The target was a DUF1308 domain-containing protein from Toxoplasma gondii, possibly a single domain of it: MWPQTLEDFLLSRKLQGVNLDTTAFVAACSELTHDLQNAEACLSDAEKHKRIMQFDDERGNRGVLFHLFESLFQDHGPLVHISDIVRGELETIVRSFAGPKEAERARILFDRTRGSKEFFREHHVPEVMQNLFQSRSKHMRSRHQQVFTDGVKLRLLTLTADKAFLSACRHRGHDLVKDGWVVEHSSRSLAGL

The starting design was a 63-residue minibinder: EEFFMSPEEFRRDLRKVFEKRGGKSEEEFEKLYKSVAQDAFQAYLIIDFDNYEELIEYVLKNR

The predicted pose of the binder on its target:
């Protein structure tokens, strides 16, 4: 089975761009996604042990996340959006934990979000989505409302590793992945490279 | 009422826990901080914590 690309997801769902949750932006920038061999060579045994599940996942599905995110870095890539709350989170995360290669990838993606901004039109948010956030909970915070409403409002494919949020939505009868609004990907931390 | 994480507040509260558990060395604290800081941010993004105490206990237990 061949992993799907962003272009495949956008075409099948008739969406014209992507909306990155913080977890997706980090995964797109991580050296683990782009060069697992370099991450293995450069990280200490303790650092690799901390990320053992991410290394095992990357080895088992070699190239899956790279294929998912690679078009974000291409000149012909899709329009890219991040919500204001995500931008604030990323400024802290990149400053604190990104290494030189990861910081350069983040710079490229930040530039893509600035270049895309004037092309988005706002659309009506369906009542189903509005109702989803009326009942706040441990997994349904204001950040979730902003991020996932932005995706629907701007007709973008939302990428996230937030399994708990997506599970909470399913427990409330709403499967955002099955409904075509969201692609769930596996989580990656920054390697500091 | 929602919990919002900042690195400065996380570091402050982590130090309180470190000191309560008998830690005194700045070198040991810095090692602890470096070992859990990104994990705490990553956990904060995908798990809804009520406060720093809950977040800190989570990352220390899963270290």
């Amino acid at each position: 089975m061949w992993p799907q690309t962003l272009e495949d997801f956008l075409l099948s769902r008739k969406l014209q761009g992507v909306n990155l949750d913080t977890t997706a932006f980090v995964a797109a920038c991580s050296e683990l996604t782009h060069d697992l061999q370099n991450a293995e060579a450069c990280l200490s045994d303790a650092e690799k042990h901390k990320r053992i599940m991410q290394f095992d996942d990357e080895r088992g599905n070699r190239g899956v996340l790279f294929h998912l995110f690679e078009s974000l870095f291409q000149d012909h890539g899709p329009l890219v959006h991040i919500s204001d709350i995500v931008r604030g989170e990323l400024e802290t995360i990149v400053r604190s934990f990104a290494g030189p290669k990861e910081a350069e990838r983040a710079r490229i993606l930040f530039d893509r979000t600035r270049g895309s901004k004037e092309f988005f039109r706002e659309h009506h948010v369906p009542e189903v989505m509005q109702n989803l956030f009326q009942s706040r909970s441990k997994h349904m915070r204001s950040r979730h409302q902003q991020v996932f409403t932005d995706g629907v409002k701007l007709r973008l494919l939302t990428l996230t590793a937030d399994k708990a949020f997506l599970s909470a939505c399913r427990h409330r009868g709403h499967d955002l992945v099955k409904d075509g609004w969201v692609v769930e990907h596996s989580s990656r931390s920054l390697a500091g490279l | 009422e929602e919990f919002f994480m900042s690195p400065e507040e996380f570091r402050r509260d982590l130090r309180k826990v470190f000191e309560k558990r008998g830690g005194k060395s700045e070198e040991e604290f810095e090692k602890l901080y470096k070992s859990v800081a990104q994990d705490a941010f990553q956990a904060y993004l995908i798990i809804d914590f009520d406060n720093y105490e809950e977040l800190i206990e989570y990352v220390l237990k899963n270290r």

The site on the target combined nonpolar helical residues (Val26, Ile93, Phe97) with basic ones, including Lys50 and, in a loop, Arg136, Lys138 and Arg141. The binder met it mainly through helix 2, with further contacts from the N-terminal loop, helix 1, the loop after helix 2, and helix 3. All structures and outcomes described here were computed from models of the interface, not measured.

## Design 1: E54D

Glu54, in binder helix 3, formed a salt bridge with target Lys138. Shortening it to aspartate left predicted binding essentially unchanged, and the starting sequence remained the working design. Asp54 made no stable target contact, suggesting that the bridge contributed little.

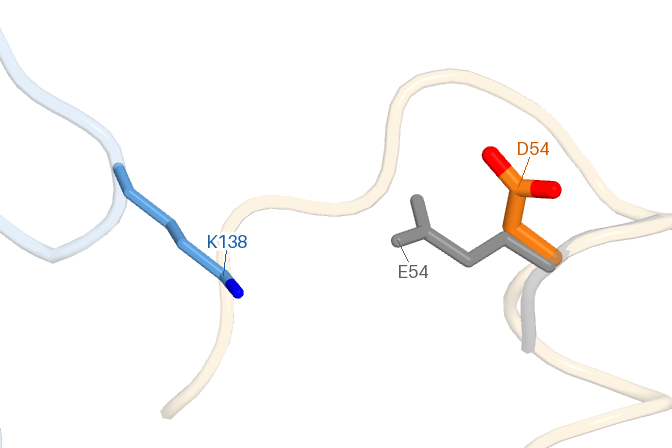
E54D beside target Lys138, with the old side chain in gray, the new one in orange and target residues in blue. The close-ups each come from a single predicted structure, whose polar contacts are dashed; only those that persist from model to model count as bonds in the text.

## Design 2: D39Q+D48L

Both binder aspartates formed salt bridges: Asp39 in helix 2 with target Lys50, and Asp48 in the following loop with Arg141. The double mutant ranked lower and was dropped. It could not be placed reliably on the target. Losing acidic partners for a basic site may have hurt, but the two effects were not separated.

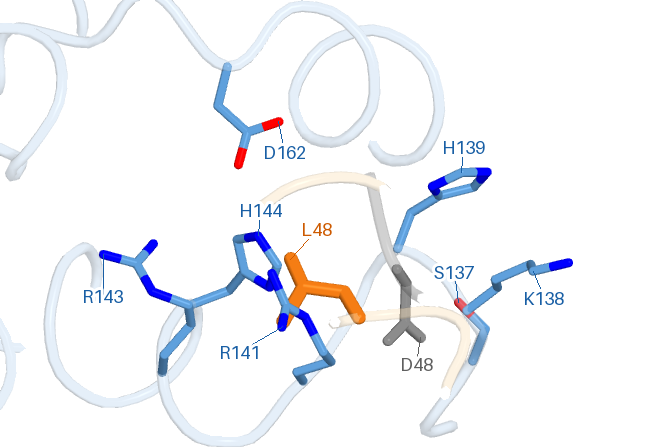
D48L overlaid on the earlier design's pose, near target Lys138, His139, Arg141 and Arg143.

## Design 3: Q38Y

Gln38, in binder helix 2, lay against target Phe97, Ser189 and Leu190 and hydrogen-bonded to the Leu190 backbone. With tyrosine there, the design was predicted to bind worse and was not kept. Its position was uncertain; the bulky ring probably could not reproduce glutamine's fit.

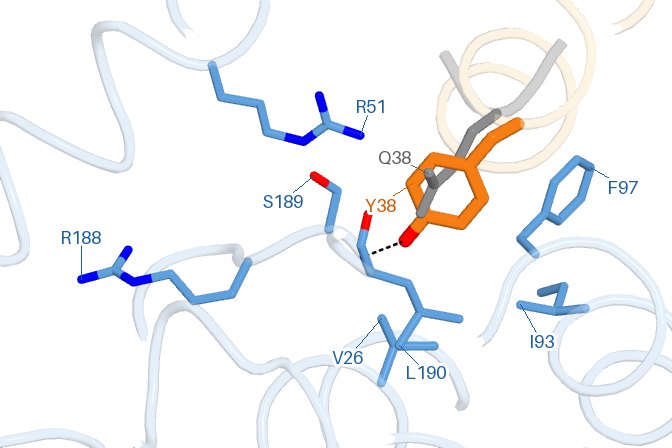
Q38Y among target Phe97, Ser189 and Leu190.

## Design 4: P7L

Pro7, in binder helix 1, rested against target Thr92. The leucine variant was a far better predicted binder and became the working design. Leu7 kept the Thr92 contact and also reached Phe97, so the longer side chain likely buried more of the target's nonpolar surface.

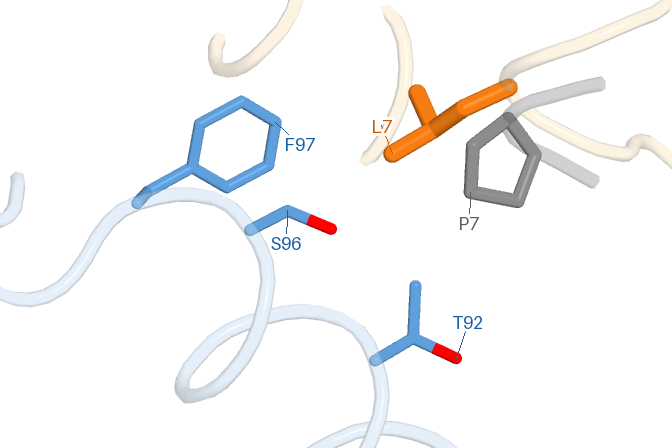
P7L with target Thr92, Ser96 and Phe97.

## Design 5: S35D+E54W

The backbone of Ser35, in binder helix 2, hydrogen-bonded to target Lys50, while binder Glu54 paired with Lys138. Mutating both gave a much lower-ranked design, which was discarded. No dependable binding mode emerged. Aspartate may have destabilized the helix, or tryptophan may have suited its polar surroundings poorly.

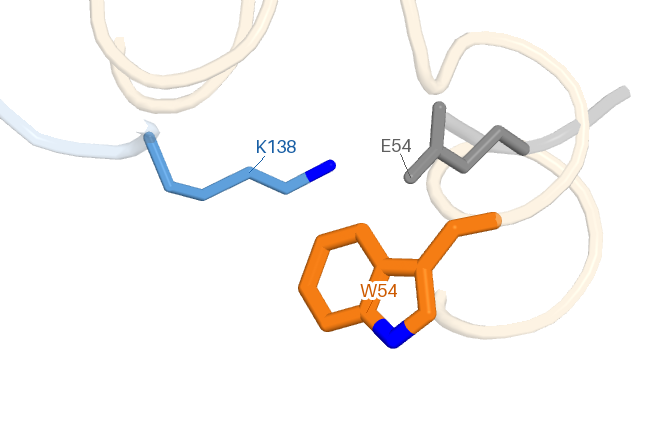
E54W superimposed on the earlier design's pose, beside target Lys138.

## Design 6: L45N

Leu45, in binder helix 2, contacted target Thr22 and Glu89, and its backbone hydrogen-bonded to Arg141. The asparagine variant was predicted to bind far worse, so leucine stayed. New contacts could not be assigned, but a small polar amide was probably a poor substitute for leucine's nonpolar packing and helix preference.

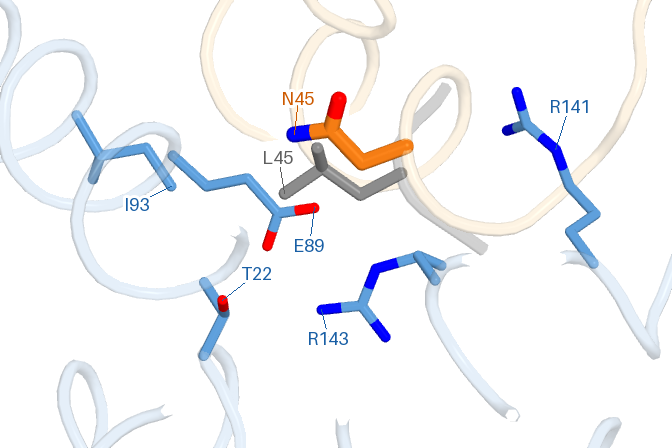
L45N near target Thr22, Glu89 and Arg141.

## Design 7: A37W

Ala37, in binder helix 2, sat against target Phe97. Tryptophan made this a much poorer predicted binder and was rejected. The complex was poorly defined, plausibly because an indole ring could not fit where a methyl group had.

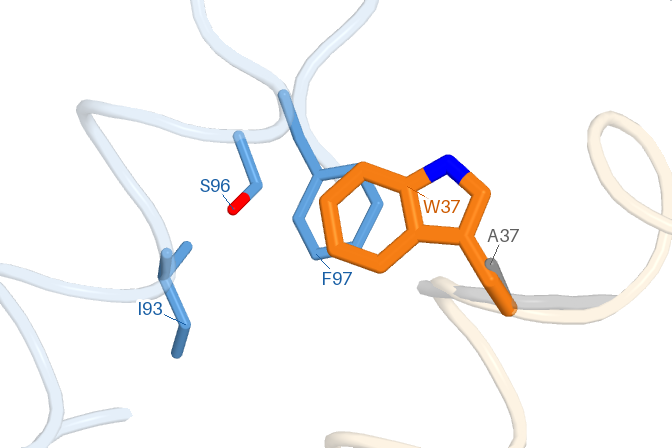
A37W overlaid on the earlier design's pose, with target Ile93, Ser96 and Phe97.

## Design 8: F41M

Phe41, in binder helix 2, touched target Thr92 and Ile93. The methionine variant ranked about level with the working design and was not adopted. Met41 retained only the Ile93 contact, so a flexible nonpolar chain appeared to be an adequate stand-in for the ring.

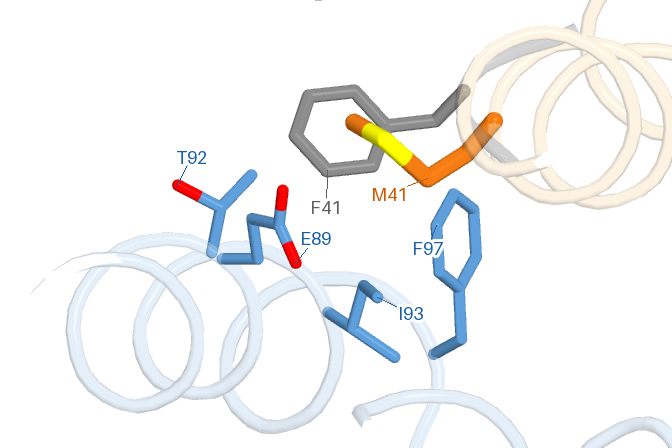
F41M among target Glu89, Thr92, Ile93 and Phe97.

## Design 9: Q38T+I46T

In binder helix 2, Gln38 reached target Phe97, Ser189 and Leu190, and Ile46 lay against Asp162. With threonine at both positions, the design ranked far lower and was set aside. Its placement was unreliable. Threonine may have been too short to replace Gln38, although this design alone could not assign the loss.

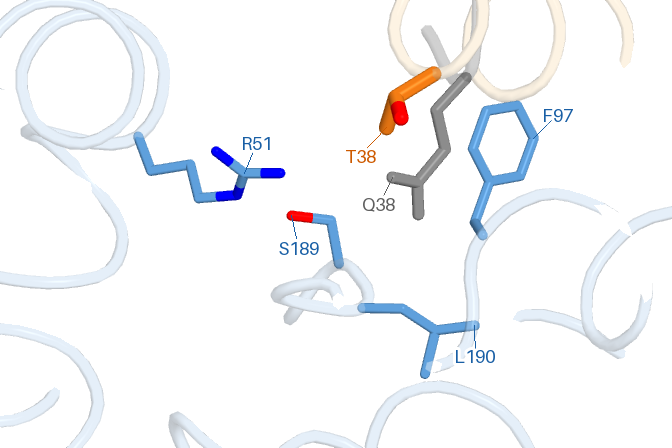
Q38T near target Arg51, Phe97, Ser189 and Leu190.

## Design 10: F49K

Phe49, in the binder loop after helix 2, had no persistent target contact. The lysine variant was predicted to bind much worse and was dropped. It had no well-defined position, and the contacts did not explain the loss; the ring may have supported the binder's own fold.

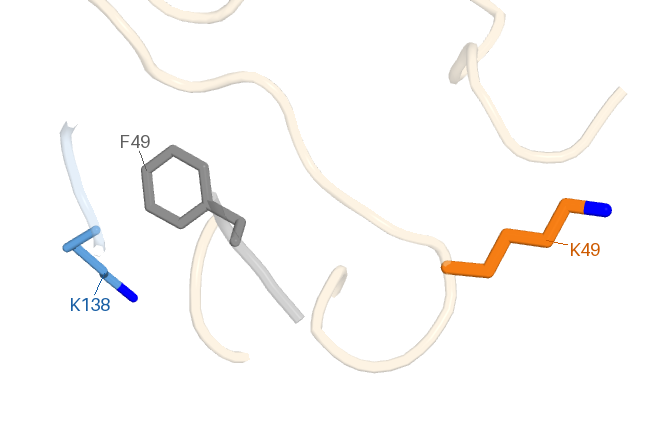
F49K laid over the earlier design's pose, beside target Lys138.

## Design 11: K34S+I47V

Lys34, in binder helix 2, only grazed target Lys50, and binder loop residue Ile47 leaned on Lys138. Predicted binding was about the same after both mutations, and the working design stood. Neither new residue held a target contact, implying that the old ones were dispensable.

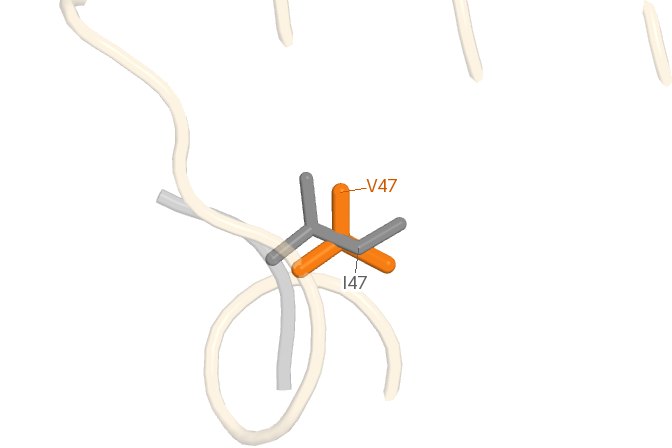
I47V with the old binder overlaid on the new pose and no target residue close enough to draw.

## Design 12: Q38H

Histidine replaced binder Gln38, which contacted target Phe97, Ser189 and Leu190. The result was a far poorer predicted binder, and glutamine was retained. His38 kept the same partners, including the hydrogen bond to the Leu190 backbone, so the contacts offered no explanation. The position may depend on glutamine's exact shape and flexibility.

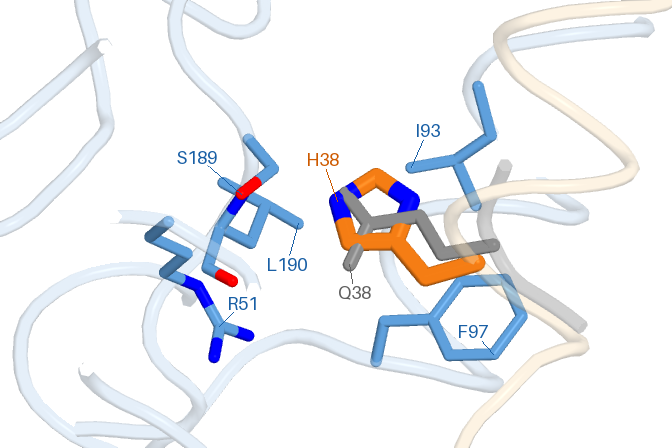
Q38H among target Phe97, Ser189 and Leu190.

## Design 13: F3W

Phe3, in the binder's N-terminal loop, made marginal contact with target Arg141. The tryptophan variant ranked much lower and was not carried forward. Trp3 found no lasting partner, and neighboring Glu2 lost its salt bridge to target Arg136, suggesting that the larger ring disturbed the loop.

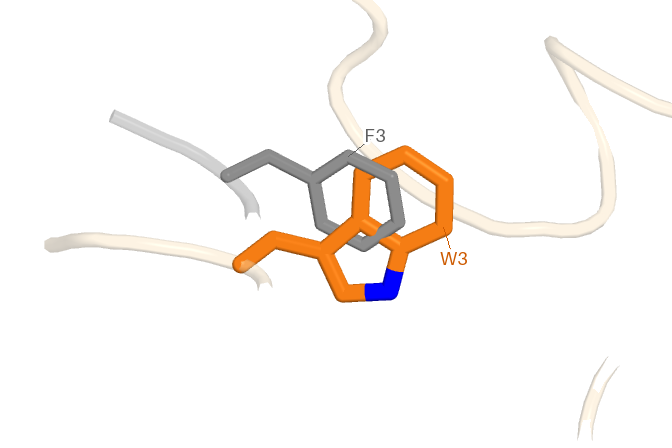
F3W, with no target residue near enough to be shown.

## Design 14: I46T

Binder Ile46, next to target Asp162, was this time mutated alone. The design was predicted to bind better and became the working design, now P7L+I46T. Thr46 still touched Asp162, although binder Leu45 lost its backbone hydrogen bond to target Arg141. A smaller, polar side chain may better suit a neighboring carboxylate. The result also pointed to Q38T as the damaging mutation in design 9.

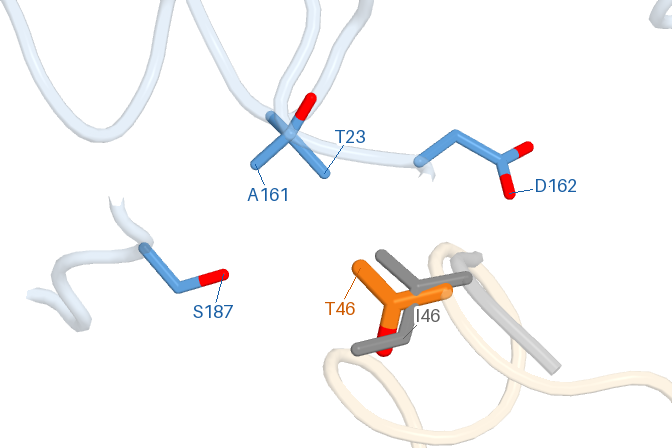
I46T with the old binder overlaid on the new pose, near target Thr23, Ala161, Asp162 and Ser187.

## Design 15: F49D

Aspartate replaced binder Phe49, which still lacked a stable target contact. This design ranked far below the working design and was discarded. Its binding mode was unresolved. Since both charges had fared badly here, loss of the nonpolar ring was a likelier cause than the sign of the charge.

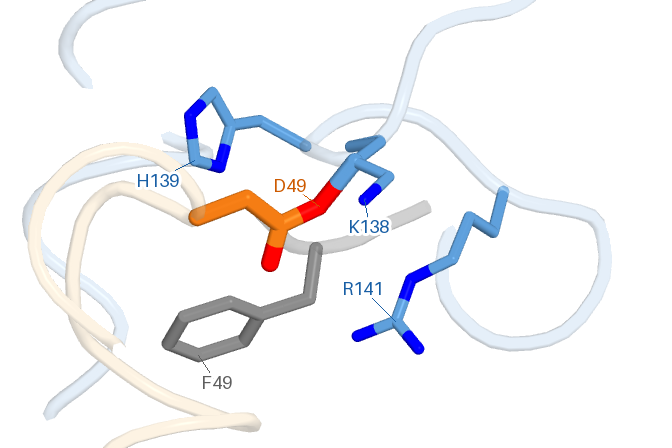
F49D near target Lys138, His139 and Arg141.

## Design 16: E2S

Glu2, in the binder's N-terminal loop, lay against target Arg141 and Ser142 and hydrogen-bonded to the latter's side chain and backbone. With serine, the design was predicted to bind far worse, so glutamate stayed. Ser2 made no steady contact, probably for lack of reach and charge. Elsewhere, binder Leu7 lost target Thr92 and binder Phe41 lost Glu89; contacts gained by binder Leu45 and Ile47 evidently did not compensate.

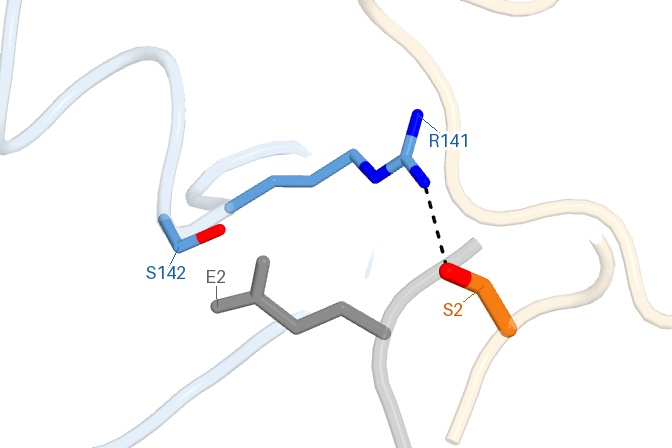
E2S beside target Arg141 and Ser142.

## Design 17: Q42M+D48P

Gln42, in binder helix 2, only brushed target Ser187, Arg188 and Ser189. Binder loop residue Asp48 touched Lys138 and hydrogen-bonded to His139. The double mutant ranked higher and became the working design. Met42 packed against target Val26, Pro48 lay against Lys138 and His139 without the hydrogen bond, and binder Asp50 gained a salt bridge to Lys138. Added nonpolar packing and a stiffer loop may both have helped, but neither mutation was tested alone.

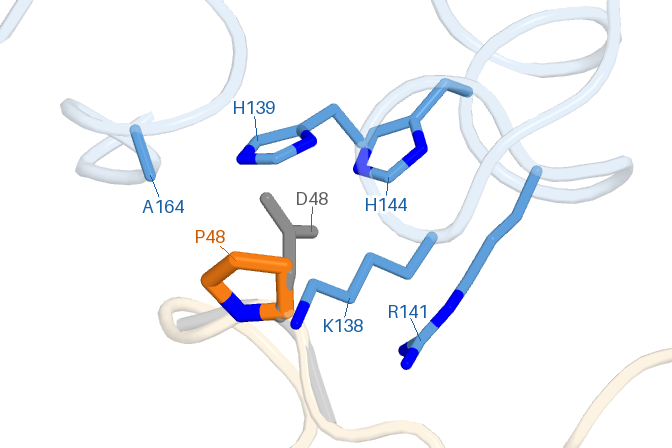
D48P near target Lys138, His139 and Arg141.

## Final design and target preferences

The best design, P7L+Q42M+I46T+D48P, was a far better predicted binder than the start and had a confidently modelled interface. Its sequence was: EEFFMSLEEFRRDLRKVFEKRGGKSEEEFEKLYKSVAQDAFMAYLTIPFDNYEELIEYVLKNR

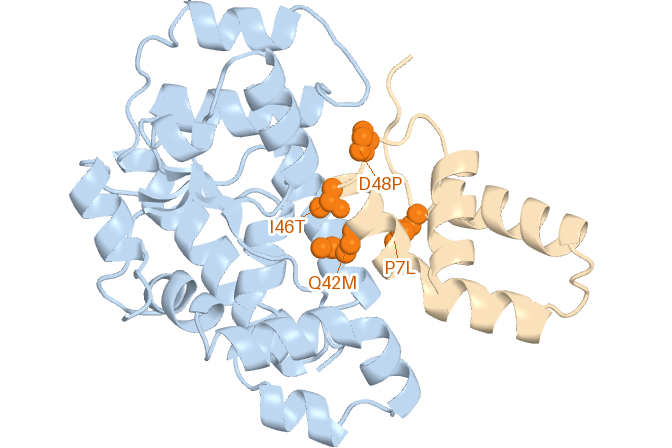
The final complex, with the target in pale blue, the binder in pale orange and side chains that differ from the start as orange spheres.

The predictions favored a nonpolar binder face on the target's helices: Leu7 against Thr92 and Phe97, a small Ala37 against Phe97, phenylalanine or methionine at 41 against Ile93, Met42 against Val26, and Leu45 against Thr22 and Thr23. Around this face they favored specific polar groups, chiefly binder Gln38 at the target's Leu190 backbone and binder Glu2 at Arg136 and Ser142. Binder Asp39 and Asp50 paired with target Lys50 and Lys138. Threonine was preferred to isoleucine at binder position 46, although it was not among the final contacts, and Pro48 was favored together with Met42.

On the binder, the predictions argued against replacing Gln38, shortening Glu2, placing tryptophan at 3 or 37, making Leu45 polar, or putting a charge at 49, where phenylalanine ultimately met target Arg141 only through its backbone. D39Q+D48L and S35D+E54W were disfavored as pairs, whereas shorter side chains at 34, 47 and 54 made little predicted difference.